Biochemist: A proline sits in a loop at the binding site of our target, a Roadblock/LAMTOR2 domain-containing protein from the Asgard group, and the binder is a helical miniprotein of 81 residues.

The target's sequence is: MSSRVEQIHEILTKLKAGHDGVEGCLLVTAQGLPIDSAFDSGADEDLISAMTAAISSVSERVTKELGKGKINNISILGDNGYIILLDVASRAVLTVLAKTEANLGLILLLSRKSCAQLSELI

The starting binder's sequence is: SRARKRRIPALRRELKRLVAEGLPGFLAEEARDVARDFLRRVDNGEVDDDDEALERKLRALVAWVKVAYAFDAEMARLASQ

Modelled complex:
């Protein structure tokens, strides 16, 4: 039997496990409250969730002030990996952490596919 | 679990204390607004969350308010130089 909660978790687990470069993912509400996540043990999920909320809040203010409209994604490209935040139906944000070696374009594509699936459930 | 049942009241008290601290700043106010609304809904029995989800949200909100306070405090310090 597959509840909505179980279906969301399955999508996140498959995203994390389905691509070599994905280190973990987190789904939060538009207000920053965590819905679910898929990380290896040892991840500081509370801090990741808090940082996601802060990044989203500052970024939304920036795009509003500069007239750039609704945020589709935020991509942070560091020397040691990527952090990607994707809008999910204007009701949630999917955060994906990935390795430097990962193909960013492919990760974005797979993550957007996950967002489409998640949008039907949230 | 027995430990989670103890952690939830402690987390609620901590979050209420952080909200009451009321530190200034744009991120601080935003984080507190979310925390106050969530605490109100919990207090009124208006949340559907099981204990695991409730704990997760409380921990995330405690972290969010702390991050917001730290960020806004640093910005205020830099602005005063």
């Amino acid at each position: 039997m597959s509840s909505r909660v179980e279906q969301i978790h399955e999508i996140l687990t498959k995203l994390k496990a389905g691509h070599d470069g994905v280190e973990g993912c987190l789904l939060v509400t538009a207000q920053g409250l965590p819905i679910d996540s898929a990380f290896d043990s040892g991840a500081d999920e509370d801090l990741i969730s808090a940082m996601t909320a802060a990044i989203s809040s500052v970024s939304e203010r920036v795009t509003k002030e500069l007239g750039k409209g609704k945020i589709n994604n935020i991509s942070i490209l560091g020397d040691n990996g990527y952090i990607i935040l994707l809008d999910v139906a204007s009701r949630a944000v999917l955060t994906v952490l990935a390795k430097t070696e990962a193909n960013l374009g492919l990760i974005l594509l797979l993550s957007r596919k996950s967002c489409a699936q998640l949008s039907e459930l949230i | 679990s027995r430990a989670r049942k103890r952690r939830i009241p402690a987390l609620r008290r901590e979050l209420k204390r952080l909200v009451a601290e009321g530190l200034p700043g744009f991120l601080a106010e935003e984080a507190r607004d979310v925390a106050r609304d969530f605490l109100r809904r919990v207090d009124n029995g208006e949340v559907d969350d099981d204990d695991e989800a409730l704990e997760r949200k409380l921990r995330a909100l405690v972290a969010w308010v702390k991050v917001a306070y730290a960020f806004d405090a640093e910005m205020a310090r830099l602005a005063s130089q």

How do the two meet?

Structural biologist: The binder's second and third helices lie against that loop, around target Leu33 and Pro34, and along a helical surface running from target Asp46 to Arg61. All structures and binding changes here are computed predictions, not observations.

Biochemist: What does Arg59Gln, in the binder's third helix, do?

Structural biologist: Predicted binding is reduced. Arg59 rests against target Asp46 and forms a salt bridge with it, whereas glutamine only grazes that residue. A shorter, neutral side chain cannot supply the charge pairing, which probably explains the loss. The starting design remains the current lead.

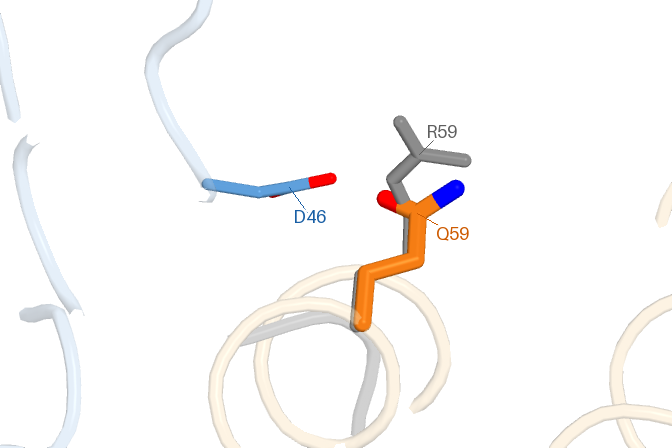
Binder mutation Arg59Gln beside target Asp46, with the old side chain in gray, the new one in orange and the target in blue. Dashes in these pictures mark polar contacts in a single prediction; only those that persist from model to model count as bonds in the text.

Biochemist: And Lys57Met, in the same helix?

Structural biologist: Predicted affinity is essentially unchanged, so lysine stays. It lies against target Pro34, while methionine makes only faint contact with target Leu33 and Pro34. Neither the lysine's charge nor its packing seems to matter much here.

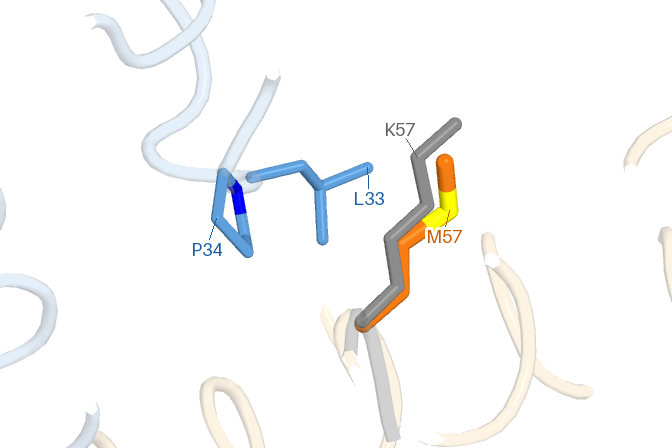
Binder mutation Lys57Met with target Leu33 and Pro34.

Biochemist: How about Ala60Gly, also in the third helix?

Structural biologist: The modelled interface improves, and this design becomes the current lead. Alanine presses its methyl group against target Pro34; glycine lightly brushes target Pro34, Asp46, Ser49 and Ala50. Glycine usually costs a helix some stability, so I infer that space is tight and that removing the methyl lets the helix settle more comfortably.

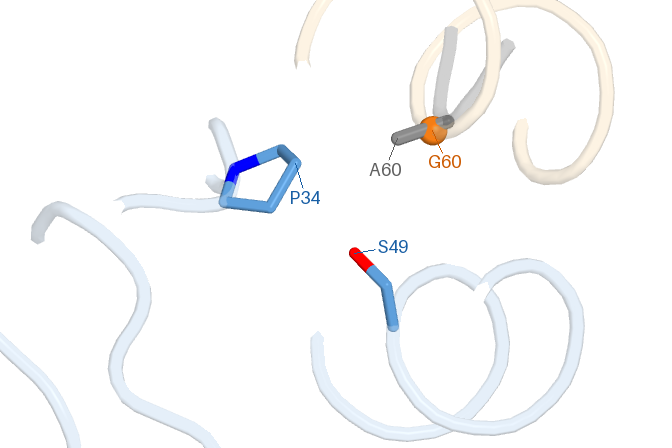
Binder mutation Ala60Gly near target Pro34 and Ser49.

Biochemist: What happens with Val34Ser, in the second helix?

Structural biologist: Predicted affinity is higher, and Ser34 is carried forward with Gly60. Valine makes a nonpolar contact with target Leu33. Serine instead sits against target Gln31 and hydrogen-bonds to its backbone, while binder Phe38 gains contact with Leu33. A small hydroxyl suits a loop with accessible backbone groups, though the benefit could come from the hydrogen bond, the aromatic packing or both.

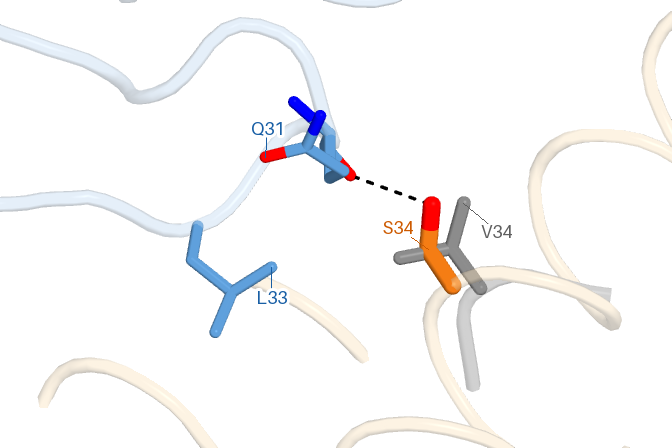
Binder mutation Val34Ser with target Gln31 and Leu33.

Biochemist: Back in the third helix, how does Gly60Leu fare?

Structural biologist: Predicted binding is sharply reduced, and glycine is retained. Gly60 just skims target Pro34 and Asp46, but with leucine the binder cannot be placed reliably, so there are no new contacts to interpret. The likely cause is a bulky side chain where the helix passes very near the target.

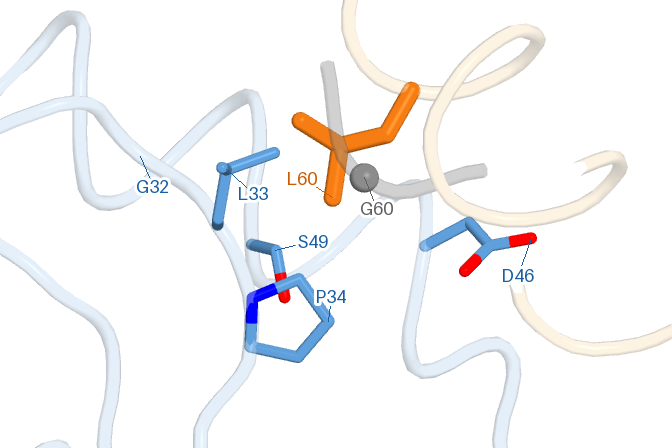
Binder mutation Gly60Leu among target Gly32, Leu33, Pro34, Asp46 and Ser49.

Biochemist: What about Phe38Met, in the second helix?

Structural biologist: That mutation is expected to hurt, so it is dropped. The phenylalanine ring lies against target Leu33, which methionine scarcely reaches. Both side chains are hydrophobic, suggesting that a broad, rigid ring covers this leucine better than a slender, flexible chain does.

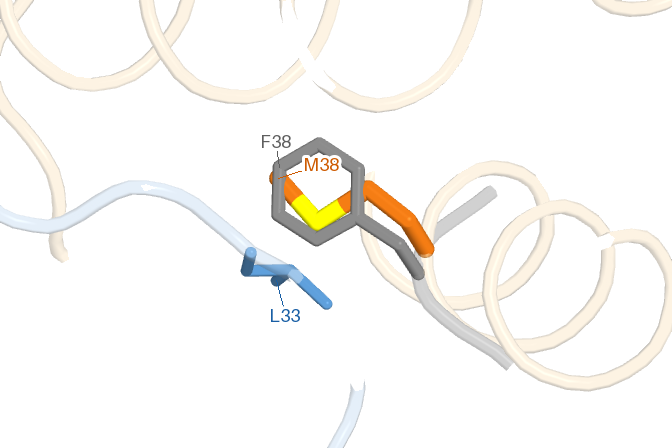
Binder mutation Phe38Met next to target Leu33.

Biochemist: And Val67Arg, farther along the third helix?

Structural biologist: The modelled interface deteriorates severely, and the current lead keeps its valine. Val67 sits on target Ala50, a small nonpolar partner, whereas the arginine design has no dependable bound arrangement. Arginine's length, the cost of burying its charge, or both could be responsible.

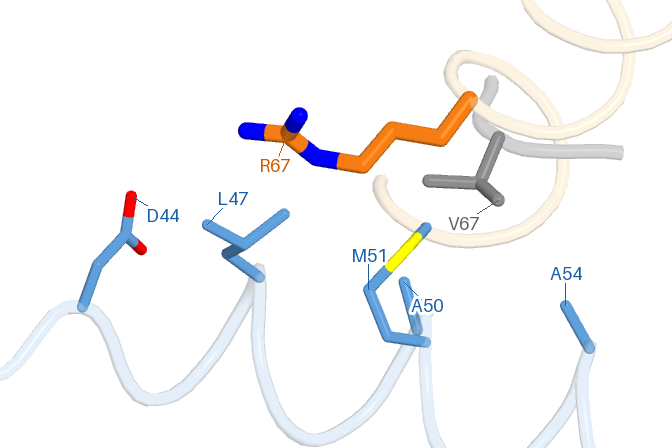
Binder mutation Val67Arg with target Asp44, Leu47, Ala50, Met51 and Ala54.

Biochemist: What comes of Arg56Ala, earlier in that helix?

Structural biologist: Predicted affinity is lower, so Arg56 stays. The arginine lies along target Pro34 and hydrogen-bonds to the backbone of target Ile35. Alanine keeps only a glancing contact with the proline, and its side chain cannot donate a hydrogen bond. Binder Val67 picks up contact with target Met51, but that apparently does not compensate.

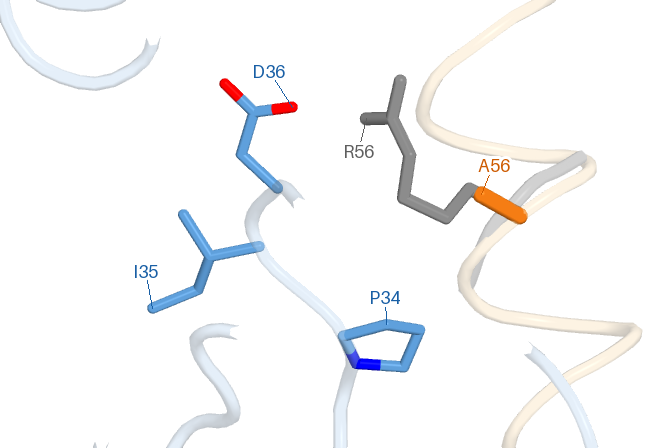
Binder mutation Arg56Ala beside target Pro34, Ile35 and Asp36.

Biochemist: How does Arg59Gln behave now that the binder carries Gly60 and Ser34?

Structural biologist: Once again, predicted binding is reduced and the mutation is set aside. The salt bridge to target Asp46 disappears, leaving glutamine in marginal contact with it. The same result in both backgrounds strengthens the inference that this charge pair is useful.

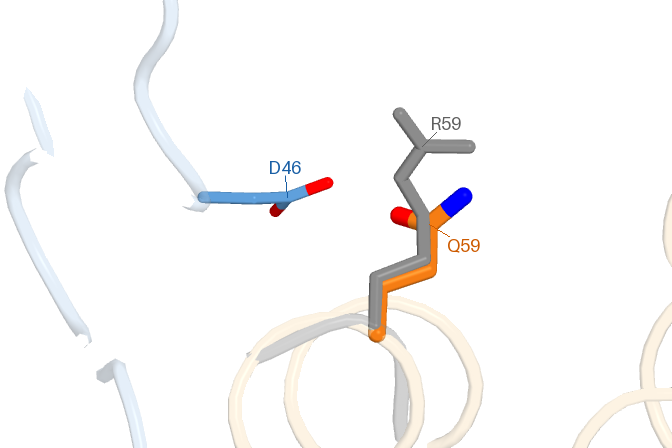
Binder mutation Arg59Gln shown with target Asp46.

Biochemist: What does Trp64Arg do in the third helix?

Structural biologist: It is expected to hurt badly, and tryptophan is kept. Trp64 spreads over target Ala50, Ala53 and Ala54, whose small side chains offer a nonpolar surface suited to a large ring. Arginine retains the contact with Ala53 and hydrogen-bonds to the backbone of target Gln31, but gives up the other alanines. That bond seems a poor exchange for broad hydrophobic coverage.

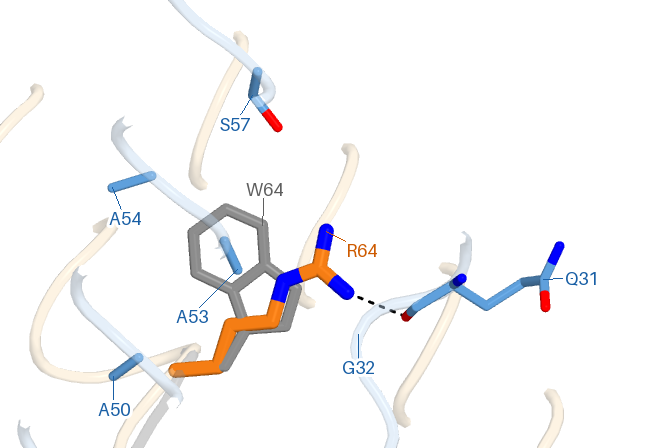
Binder mutation Trp64Arg with target Gln31, Ala50, Ala53, Ala54 and neighbouring residues.

Biochemist: And Phe38Trp, in the second helix?

Structural biologist: Predicted binding is about the same, so the current lead keeps Phe38. Either ring rests on target Leu33. Elsewhere, binder Val67 gains contact with target Met51, while binder Trp64 loses target Ala50. Taken with the methionine result, this suggests that an aromatic face is useful here, but a larger one adds nothing overall.

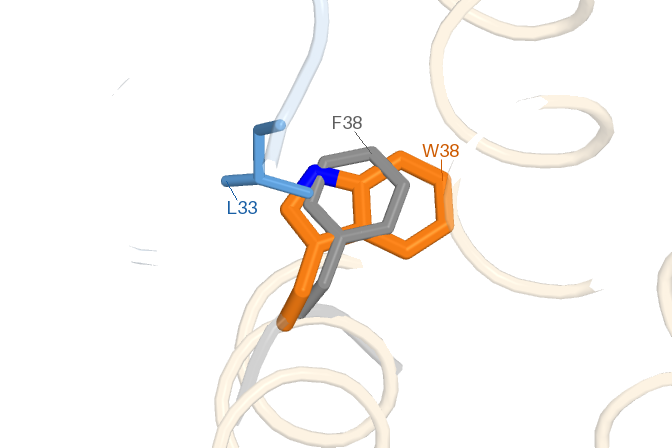
Binder mutation Phe38Trp alongside target Leu33.

Biochemist: Glu30Lys reverses a charge in the second helix. What follows?

Structural biologist: Predicted binding is improved, and Lys30 joins Ser34 and Gly60 in the current lead. Glutamate hydrogen-bonds to target Ser57, whereas lysine simply leans against it. Binder Phe26 also gains contact with Ser57 and loses target Val58. These contacts do not clearly explain the gain. A better charge match to a target that is acidic overall is one possibility.

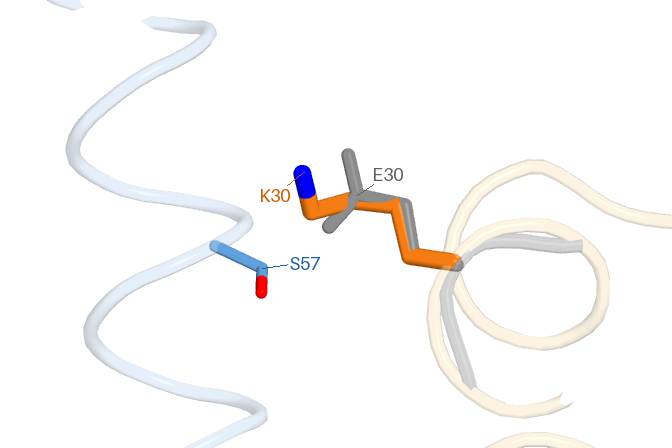
Binder mutation Glu30Lys near target Ser57.

Biochemist: What about Leu27Ala, a turn away?

Structural biologist: Predicted affinity is much lower, so leucine remains. Leu27 nestles against target Val58, but alanine has no lasting contact with the target, and binder Phe26 loses its contact with target Ser57 too. The leucine probably acts as a hydrophobic anchor for this end of the helix, across a gap that a methyl group cannot span.

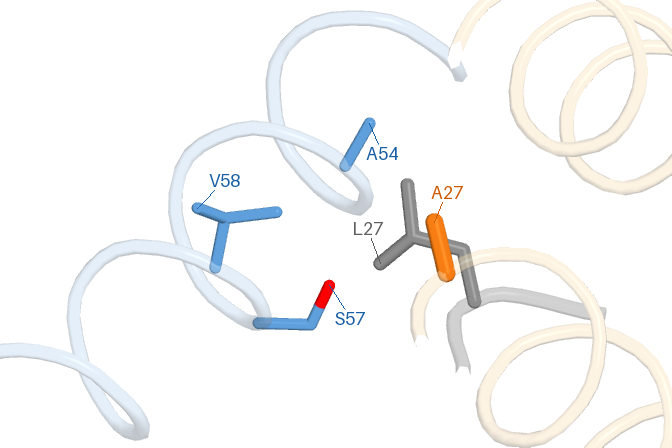
Binder mutation Leu27Ala with target Ala54, Ser57 and Val58.

Biochemist: How does Pro9Ala, in the first helix, turn out?

Structural biologist: The modelled interface holds steady, and the mutation is not adopted. Neither residue makes a persistent contact with the target. Alanine generally suits a helix better than proline, but any such benefit does not show in predicted binding.

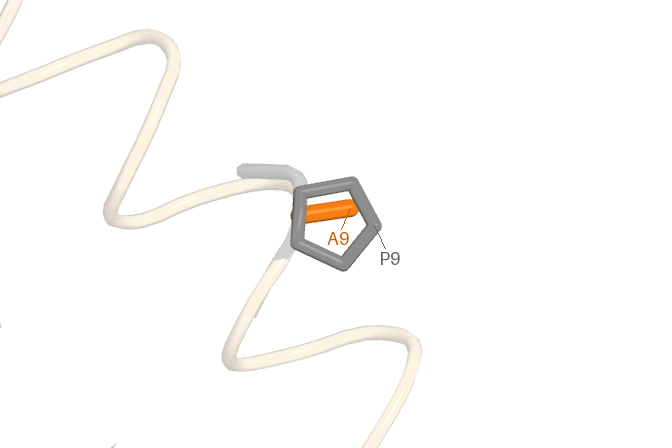
Binder mutation Pro9Ala, with no target residue near enough to be drawn.

Biochemist: And Phe26Tyr, in the second helix?

Structural biologist: It is expected neither to help nor to hurt, so Phe26 stays. Phenylalanine touches target Ser57 and Arg61, while tyrosine keeps only Arg61. Both can lay a ring against an arginine side chain, which may be why the added hydroxyl is tolerated.

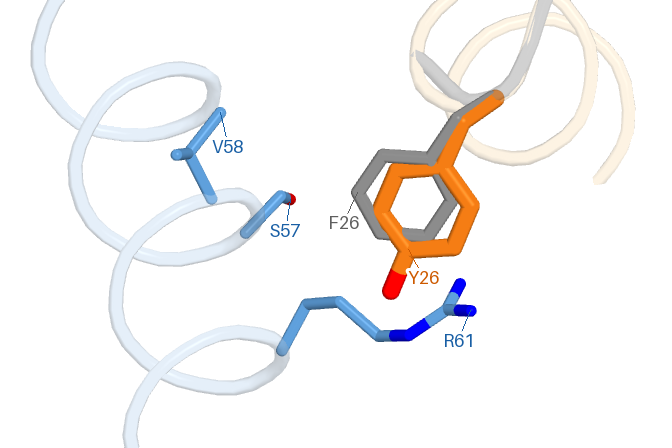
Binder mutation Phe26Tyr beside target Ser57, Val58 and Arg61.

Biochemist: What if Gly60Ala restores the starting residue in the third helix?

Structural biologist: The modelled interface deteriorates, and Gly60 is kept. Where glycine only grazes target Pro34 and Asp46, alanine bears on the proline. Binder Lys57 gains contact with that proline, and binder Val67 with target Met51, but binder Arg56 loses its hydrogen bond to the backbone of target Ile35. Even a methyl group seems to shift how the helix sits, which fits both earlier designs at this position.

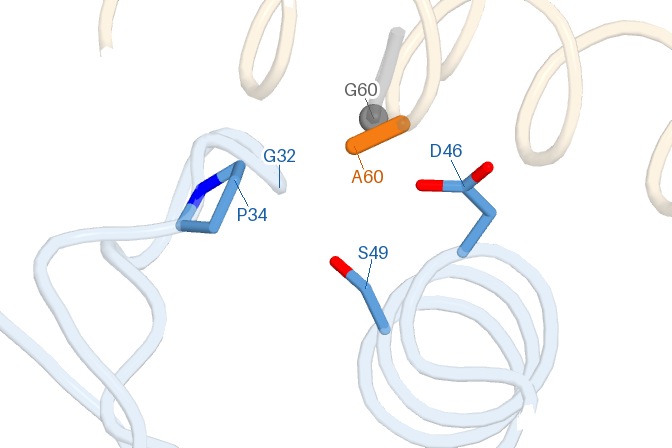
Binder mutation Gly60Ala among target Gly32, Pro34, Asp46 and Ser49.

Biochemist: What does Ala20Gly do in the first helix?

Structural biologist: It leaves predicted binding effectively unchanged, so Ala20 stays. Neither alanine nor glycine engages the target consistently from here. The advantage of glycine at binder position 60 therefore appears specific to that close approach.

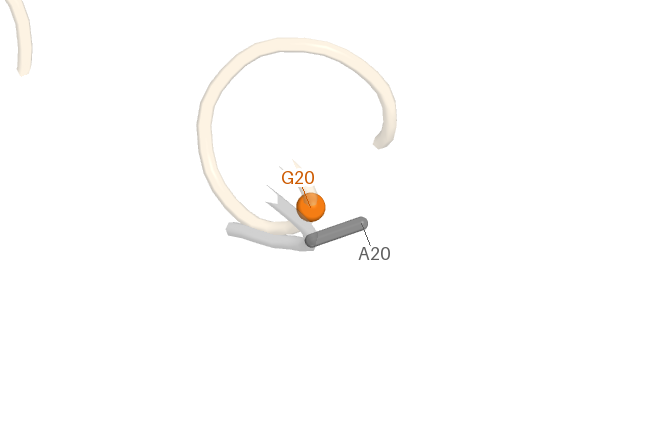
Binder mutation Ala20Gly, with no target residue close enough to appear.

Biochemist: Which design comes out best overall?

Structural biologist: The one combining Glu30Lys, Val34Ser and Ala60Gly. Its predicted binding is greatly improved over the start, and its interface is modelled with confidence.

Its sequence is: SRARKRRIPALRRELKRLVAEGLPGFLAEKARDSARDFLRRVDNGEVDDDDEALERKLRGLVAWVKVAYAFDAEMARLASQ

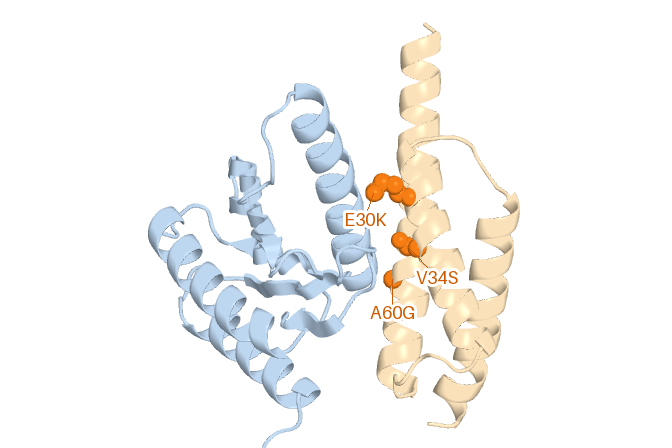
The whole final complex, with the target in pale blue, the binder in pale orange and the changes Glu30Lys, Val34Ser and Ala60Gly as orange spheres.

Biochemist: So what does this target want from a binder?

Structural biologist: The predictions favor hydrophobic coverage of its helical surface: binder Leu27 on target Val58, binder Trp64 over target Ala53 and Ala54, and binder Val67 on target Ala50. At the loop, they favor an aromatic ring at binder position 38 against target Leu33, and a serine at binder position 34 that hydrogen-bonds to the backbone of target Gln31.

They also favor arginine at binder positions 56 and 59, the former reaching the backbone of target Ile35 and the latter pairing with target Asp46. On the binder, lysine is preferred to glutamate at position 30, phenylalanine and tyrosine both serve at 26, and glycine does best at 60. The changes to avoid, by these predictions, are adding a side chain at 60, putting arginine at 64 or 67, cutting Leu27 back to alanine, removing the ring at 38, and trading Arg56 or Arg59 for a shorter, neutral residue.